Substitutions in a nanobody directed at D,D-heptose 1,7-bisphosphate phosphatase

The target is D,D-heptose 1,7-bisphosphate phosphatase from Candidatus Pelagibacterales.

Target sequence: MKKKNKNKIQAVFLDRDGTINYDSGYTHKFSNFKFRPKVIDGLRFLSKKNFLIFIVTNQAGIAKGKFKLSDLNKLHMKLKEFLKKKNITVNEIQYCPYHPKAIIKKYQKITNLRKPGNLMIKNILKKWNVDLKRSFMLGDMPSDKLAAKRSNLYFEYVKSNFLQQVKKIEKKISNY

Starting nanobody, numbered sequentially along the chain: EVQLVESGGGLVQAGGSLRLSCVASGIIIPNSLQAWYRQPPGNERDWVATIYGTLLDYADSVKGRFTVSRDNAKNTLYLQMNSLEPEDTATYYCWDDDEEIWGQGTLVTVSS

Co-folded model of the target and the binder:
Amino acid sequence: MKKKNKNKIQAVFLDRDGTINYDSGYTHKFSNFKFRPKVIDGLRFLSKKNFLIFIVTNQAGIAKGKFKLSDLNKLHMKLKEFLKKKNITVNEIQYCPYHPKAIIKKYQKITNLRKPGNLMIKNILKKWNVDLKRSFMLGDMPSDKLAAKRSNLYFEYVKSNFLQQVKKIEKKISNY
Amino acid sequence: EVQLVESGGGLVQAGGSLRLSCVASGIIIPNSLQAWYRQPPGNERDWVATIYGTLLDYADSVKGRFTVSRDNAKNTLYLQMNSLEPEDTATYYCWDDDEEIWGQGTLVTVSS
């Protein structure tokens, strides 16, 4: 049996709250999910350039009893469906429901799944043949930067013009 | 419940210095990831500096001028700001990653 040699694929790893959407605190309903300016345009640009699109998000609201895992799953399903209708495929969403100070015991945990740990990124890398040299991460928090560094991903803090930012990054990495 | 309170802001001439403090009320995890951000008038909040254990990191615009430090005994995060420029004018906020909380902010105005 011949081993099939597959090319690695460029990807973007995105924090959710404060990066894709405005952070309104414990966002868990799609009706309250407000996209930041130019994010949809930027994601469409990346999709047209054949980027895999991943979301990696700390969701300690579950651990703190602010909303349930079923609420988060419903939100993410609606988000993926909404973006799909705009020709944007989100390939995987990783989330961390744990926190060391959780009030719900089953979610009380110290884990590298929570950023600045990089286990959410590692889980994606196990499933997807990602070209790290042609990939990057955007986030709004130092924990995002550290998670990216631990995974050898280029990182930028998200800027107000998301579309312009991703165009500049894509141009830079297209020379690799 | 933990609260963060910034202080030390004010009006300063260009080239001057200020030291900001961020005092945590209550018990925080020692050597948690903490950061300073700033929000210039009419703009979004920008990252300034991070401290995480012995790791220090700075935005390019403040490298060599600003120093972040922490006194665990006083539950206080500091930002020493030297060689201030008018572009440093902003409300400065502290952040604690484990508690996922912001302080209320302290205004720094740098006049030319």
């Amino acid at each position: 049996m011949k081993k099939k040699n597959k090319n690695k694929i460029q990807a973007v790893f995105l924090d959710r709250d404060g990066t894709i959407n405005y952070d309104s605190g414990y966002t868990h309903k799609f009706s309250n999910f407000k996209f930041r300016p130019k994010v949809i345009d930027g994601l469409r640009f990346l999709s047209k350039k054949n980027f895999l699109i991943f979301i990696v998000t700390n969701q300690a609201g579950i651990a703190k009893g602010k909303f349930k895992l079923s609420d988060l799953n419903k939100l993410h399903m609606k988000l993926k469906e909404f973006l799909k209708k705009k020709n944007i495929t989100v390939n995987e969403i990783q989330y961390c429901p744990y926190h060391p100070k959780a009030i719900i015991k089953k979610y009380q945990k110290i884990t590298n799944l929570r950023k600045p740990g990089n286990l959410m990124i590692k889980n994606i890398l196990k499933k997807w043949n990602v070209d790290l040299k042609r990939s990057f991460m955007l986030g709004d928090m130092p924990s995002d930067k550290l998670a990216a560094k631990r995974s050898n991903l280029y990182f930028e803090y998200v800027k107000s013009n998301f579309l312009q930012q991703v165009k500049k990054i894509e141009k830079k990495i297209s020379n690799y | 419940e933990v609260q963060l309170v910034e202080s030390g802001g004010g009006l300063v001439q260009a080239g001057g210095s200020l030291r900001l403090s961020c005092v945590a009320s209550g018990i925080i995890i020692p050597n948690s990831l903490q950061a300073w951000y700033r929000q210039p008038p009419g703009n979004e909040r920008d990252w300034v500096a991070t401290i995480y254990g012995t790791l220090l990191d700075y935005a390019d615009s403040v490298k060599g001028r600003f120093t972040v430090s922490r006194d665990n005994a006083k539950n206080t995060l500091y930002l020493q700001m030297n060689s201030l420029e008018p572009e440093d004018t902003a409300t400065y906020y502290c952040w604690d990653d484990d508690e996922e909380i912001w302080g209320q902010g302290t205004l720094v105005t740098v006049s030319s």

All structures and binding effects described here are predicted by computation, and none is measured in the laboratory.

1. The first candidate carries T50->P in CDR2. Its parent, the starting design, has no reliably modelled position on the target, so no contacts can be assigned to T50. The candidate is predicted to bind more loosely than the parent. It too lacks a dependable pose, leaving no contacts to explain the difference, although proline may strain the local backbone. Threonine stays.

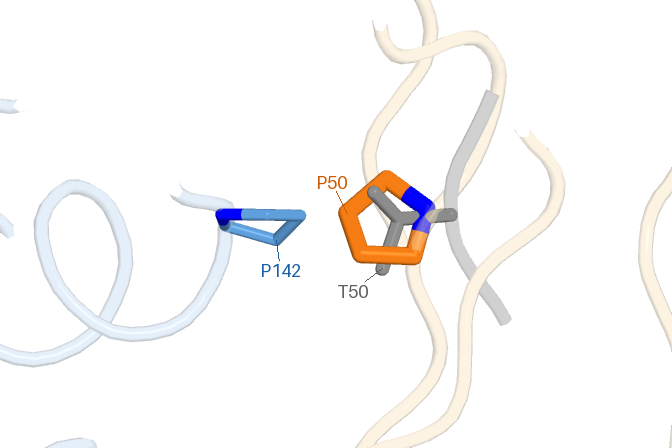
T50->P near target P142, with the old side chain in gray, the new one in orange and the target in blue. Dashes in these pictures mark polar contacts in a single prediction; some don't hold up in repeat predictions, and the text doesn't count them.

2. L33->I alters a CDR1 residue whose contacts are likewise undefined. This candidate is computed to bind more strongly and becomes the parent. A definite pose now emerges, with I33 resting against target P116, P142, S143 and L146. Leucine and isoleucine are isomers, so the gain probably comes from shape: branching nearer the backbone may suit this largely nonpolar patch.

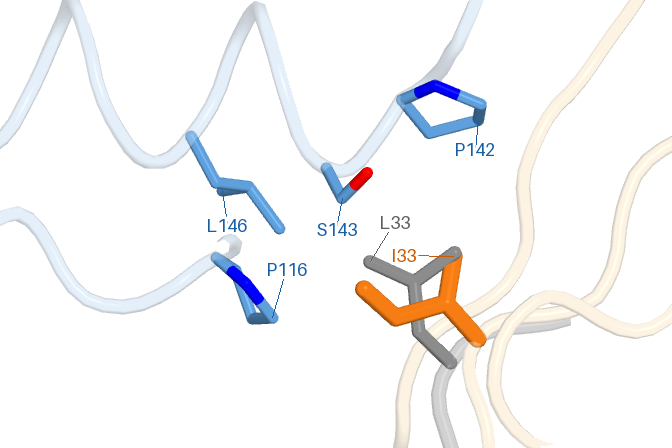
L33->I with target P116, P142, S143 and L146.

3. I33->S puts a small hydroxyl-bearing side chain in place of the isoleucine that meets target P116, P142, S143 and L146. Its predicted affinity comes out far behind the parent's. The binder no longer settles in a clear position, probably because serine offers too little hydrocarbon to cover the two prolines and the leucine. Isoleucine is retained.

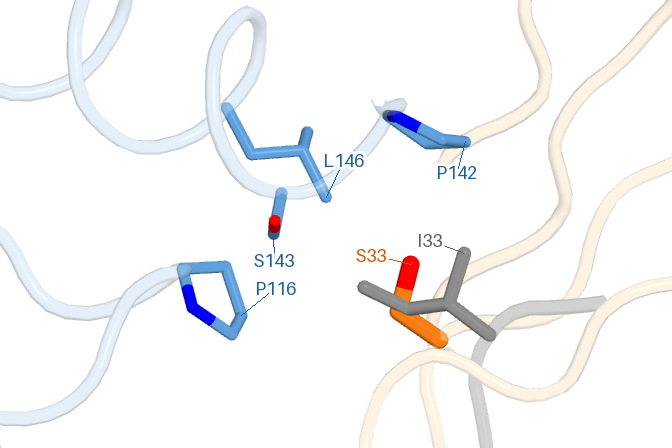
I33->S with target P116, P142, S143 and L146.

4. T50->V changes a residue that, in the current parent, lies against target P142. The calculation points to a large loss in affinity, and the pose becomes uncertain. Valine has nearly the shape of threonine, with a methyl group in place of the hydroxyl. That hydroxyl may therefore matter, perhaps for the binder's own structure, since no hydrogen bond from it to the target is seen. The parent is unchanged.

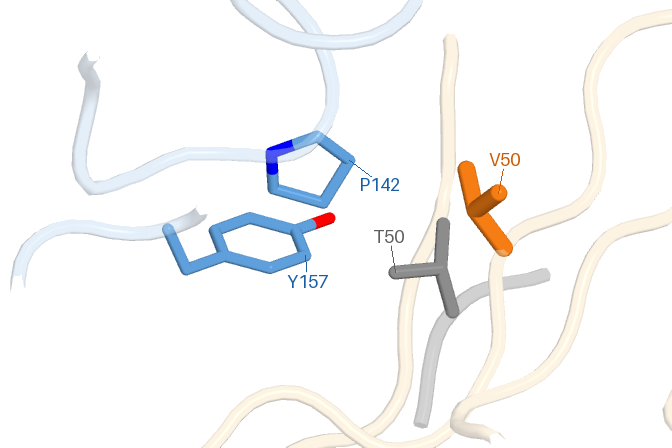
T50->V with target P142 and Y157.

5. E99->D shortens an acidic side chain in CDR3. The glutamate forms a salt bridge with target K101, lies alongside that lysine, and makes a backbone hydrogen bond to target K64. The predicted effect on binding is unfavorable. Aspartate preserves the salt bridge and the hydrogen bond but gives up the close packing with K101. The extra methylene of glutamate appears to be useful in its own right, and E99 is kept.

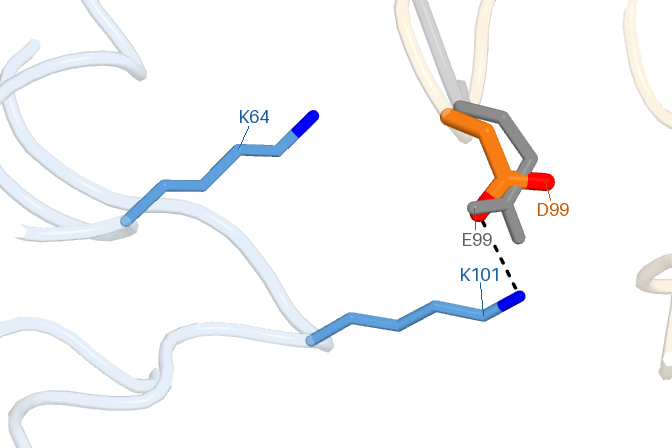
E99->D with target K64 and K101.

6. I27->L concerns a CDR1 residue whose contact is a backbone hydrogen bond to target K101. In the model, this candidate is likely on par with the parent. L27 only grazes K101, and the hydrogen bond is no longer evident. The choice between these isomers seems to matter little at such a lightly engaged position. With no clear gain, the parent keeps I27.

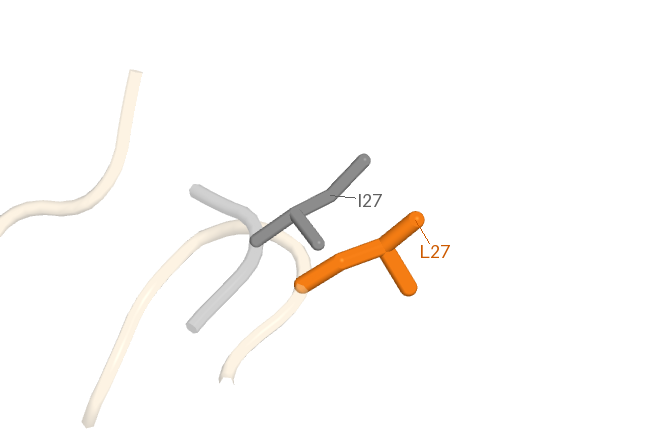
I27->L, with no target residue near enough to be drawn.

7. Y52->F removes the hydroxyl from a CDR2 ring that leans on target L146. This candidate is expected to bind more weakly than the parent. Phenylalanine still touches L146, so the contacts do not account for the loss. The hydroxyl may contribute some reach or polarity at the edge of the ring. Tyrosine remains.

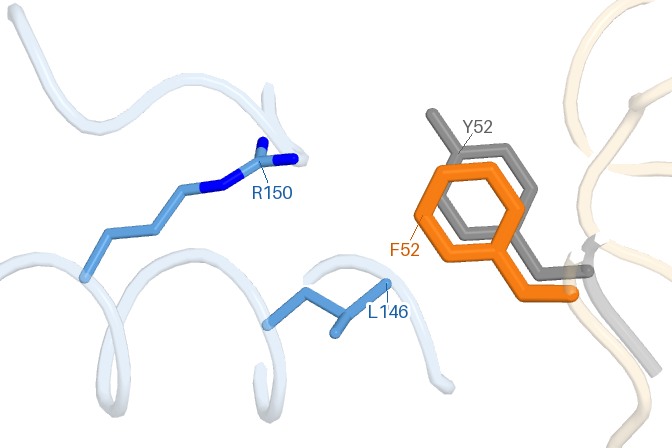
Y52->F with target L146 and R150.

8. D57->W exchanges the CDR2 aspartate that pairs with target K145 for a large, neutral ring. Against the parent, its computed affinity falls far behind, and no trustworthy pose is found. Tryptophan cannot form the salt bridge, but its bulk could also be responsible, and this candidate alone cannot separate the two effects. It is set aside.

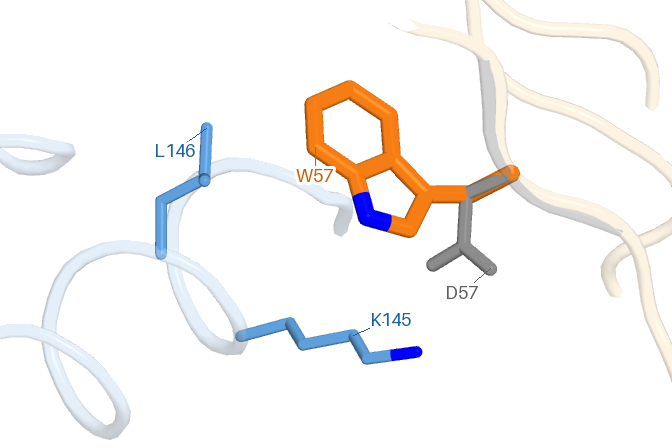
D57->W, with the variant laid onto the parent's pose beside target K145 and L146.

9. D57->G removes the same side chain, the partner of target K145, altogether. The prediction is a large drop in affinity, again without a well-defined pose. Glycine cannot crowd the target, although it may loosen the backbone. What it shares with tryptophan is the absence of a carboxylate, which makes the lost salt bridge the simplest explanation for both results. D57 is retained.

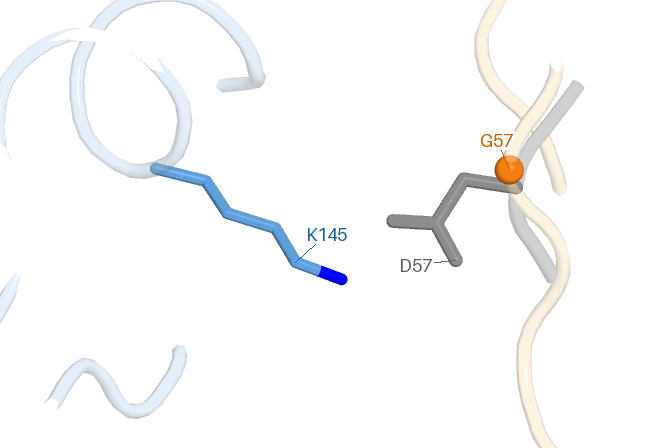
D57->G with target K145.

10. W95->A reduces a bulky residue at the base of CDR3, in contact with target M141, to a methyl group. The computed verdict on binding is strongly favorable, and this candidate becomes the parent. A95 has no persistent contact with the target. Instead, binder D97 moves against M141 and gains a hydrogen bond to the backbone of target S143. Two interactions disappear: the backbone hydrogen bond from D97 to target R114, and the salt bridge between binder E100 and target K64. The tryptophan probably obstructed a better seating of CDR3, which shows how a residue can touch the target and still hinder the fit.

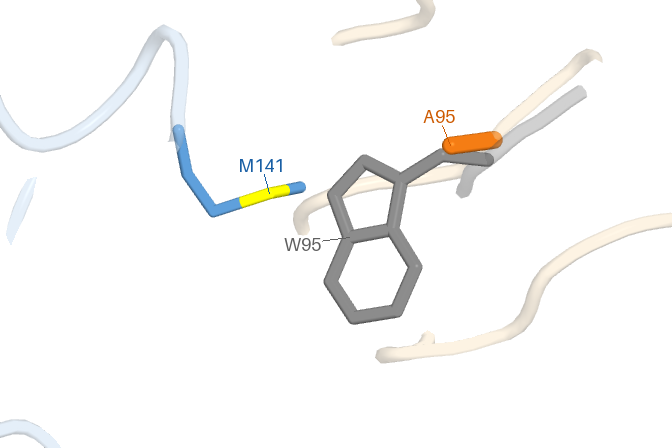
W95->A with target M141.

11. I33->V takes one carbon from the isoleucine, which in the new parent touches target P116, P142 and S143. The candidate is predicted to be a much looser binder, and its placement on the target becomes unreliable. Valine keeps the branch next to the backbone, so branching alone is apparently insufficient. The patch seems to need the full length of isoleucine, which stays.

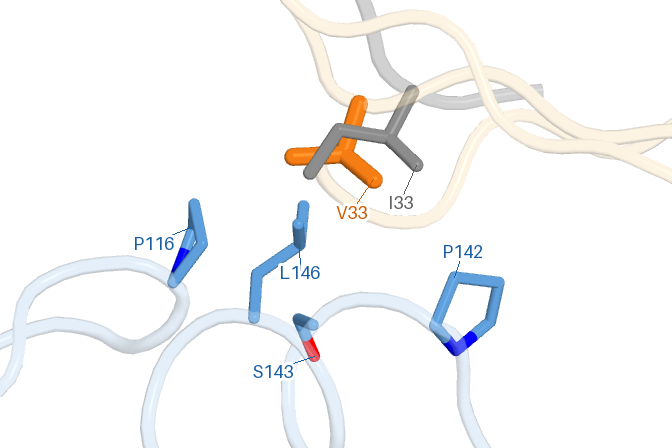
I33->V with target P116, P142, S143 and L146.

12. T50->Y introduces an aromatic ring where threonine meets target P142. This candidate is modelled as binding far more weakly. Y50 reaches both P142 and L146, and binder Y37 gains contact with target M141, but binder W102 leaves M141 and binder E44 leaves target S160. The ring probably shifts the binder at the expense of its framework contacts. Taken with proline and valine, this suggests that the position needs a side chain both small and polar, and T50 is kept.

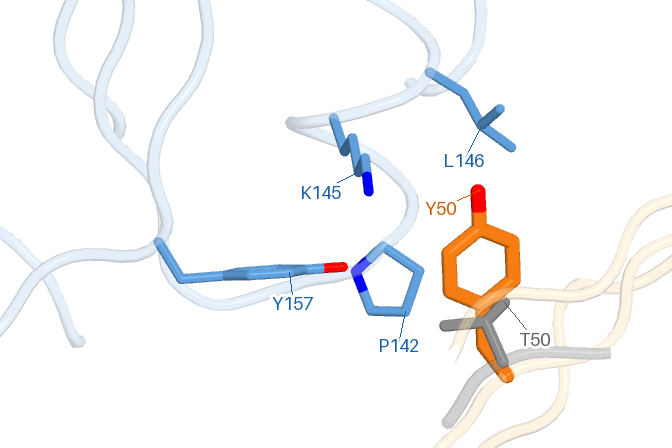
T50->Y with target P142, K145, L146 and Y157.

13. A35->I enlarges a CDR1 residue whose methyl group sits against target P142. Its predicted affinity comes out well below that of the parent, and the model no longer places the binder with confidence. If alanine already fills the space beside the proline, three more carbons would likely push the surfaces apart. Alanine is retained.

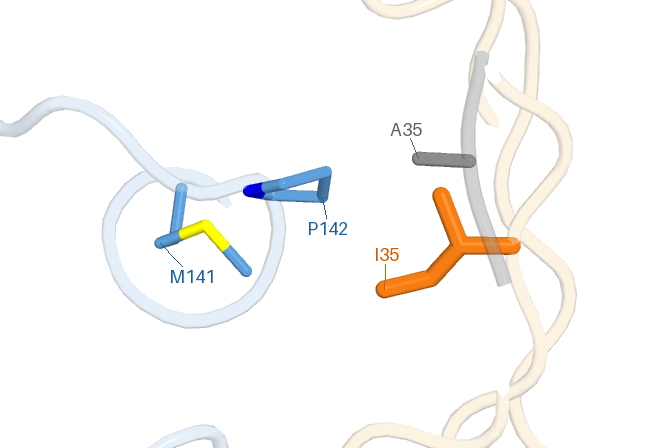
A35->I with target M141 and P142.

14. Y52->W places a double ring where tyrosine contacts target L146. The calculation indicates a probable gain in affinity, and this candidate becomes the parent. W52 still rests on L146, while binder I33 loses its contact with target S143, so no new partner explains the gain. A broader ring may cover the leucine better. Tryptophan and tyrosine also both carry a polar group that phenylalanine lacks, and either size or polarity would fit the order of the three.

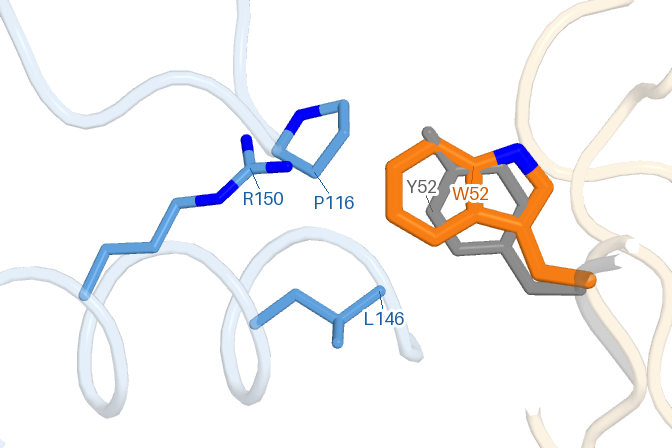
Y52->W with target P116, L146 and R150.

15. D97->N neutralizes the CDR3 aspartate that touches target M141 and S143 and hydrogen bonds to both the side chain and the backbone of S143. The predicted effect on binding is adverse. Asparagine keeps all these contacts, although binder A35 loses touch with target P142. S143 lies near the start of a helix, where backbone NH groups commonly favor a negative partner, so the amide may make weaker versions of the same bonds. Aspartate stays.

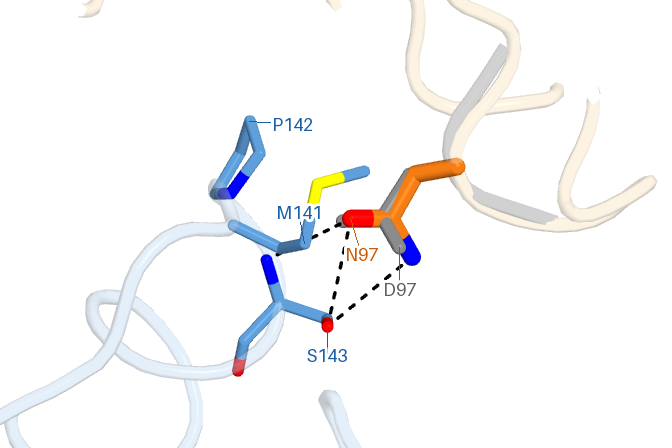
D97->N with target M141, P142 and S143.

16. I33->L restores the starting residue where isoleucine now lies against target P116 and P142. The candidate is expected to be a much looser binder than the parent. Leucine touches P142, S143 and L146 but misses P116, and binder E44 loses contact with target S160. Reaching both prolines may matter more than spreading along the helix. The preference for isoleucine thus persists alongside A95 and W52, and I33 is kept.

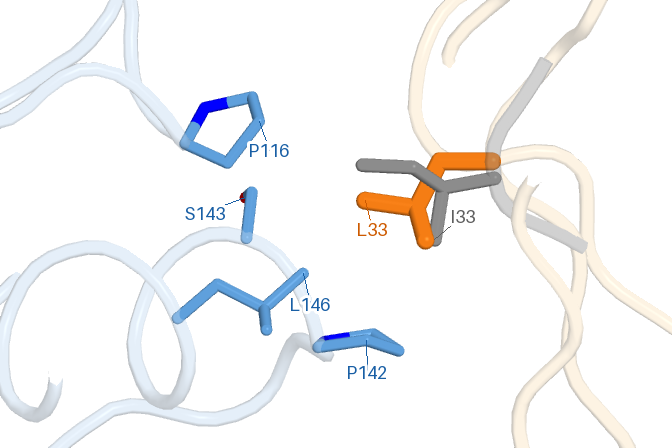
I33->L with target P116, P142, S143 and L146.

17. D97->M substitutes a flexible, nonpolar chain for the aspartate that contacts target M141 and hydrogen bonds to target S143. This candidate is computed to bind far more weakly, and it has no dependable pose. Methionine lacks the charge and cannot reproduce the hydrogen bonds. Since asparagine keeps those bonds and suffers less, both features probably contribute. The parent stands.

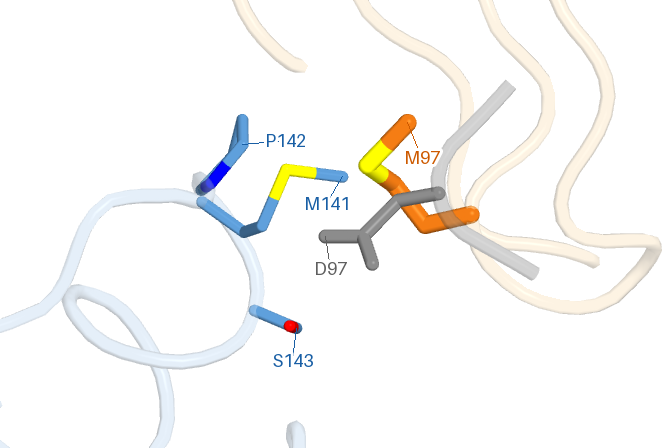
D97->M with target M141, P142 and S143.

The best design overall carries L33->I + W95->A + Y52->W. It is predicted to bind far better than the starting nanobody, with a confidently modelled interface.

Final sequence: EVQLVESGGGLVQAGGSLRLSCVASGIIIPNSIQAWYRQPPGNERDWVATIWGTLLDYADSVKGRFTVSRDNAKNTLYLQMNSLEPEDTATYYCADDDEEIWGQGTLVTVSS

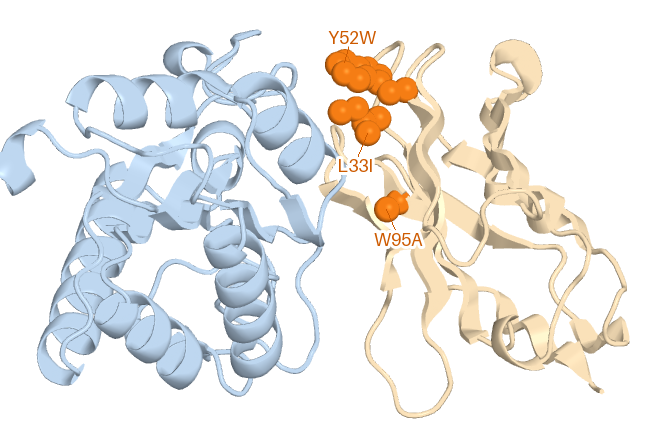
The final complex, with the target in pale blue, the binder in pale orange and the side chains that differ from the start as orange spheres.

The predictions favor a binder that fits closely around target P142 and its neighbors. Isoleucine at binder position 33 spans target P116 and P142, while small side chains, A35 and T50, also meet P142. At binder position 52, tryptophan is the best of the aromatic residues tried against target L146. Alanine at 95 is much preferred to tryptophan, apparently because it lets binder D97 settle against target M141 and S143.

Around this core, the predictions favor acidic binder residues: D97 for hydrogen bonds to target S143, D57 for target K145, and the longer E99 for target K101. The model also pairs binder E100 with target R114 and binder E44 with target R36, and places binder Y37, W47 and W102 at target D140, Y157 and M141, respectively, though these positions are untested. Binder position 27 tolerates either isoleucine or leucine. The changes to avoid, by these predictions, are added bulk at 35, 50 or 95, loss of the hydroxyl at 50, phenylalanine at 52, a shorter or differently branched side chain at 33, a shorter acid at 99, and removal of the charge at 57 or 97.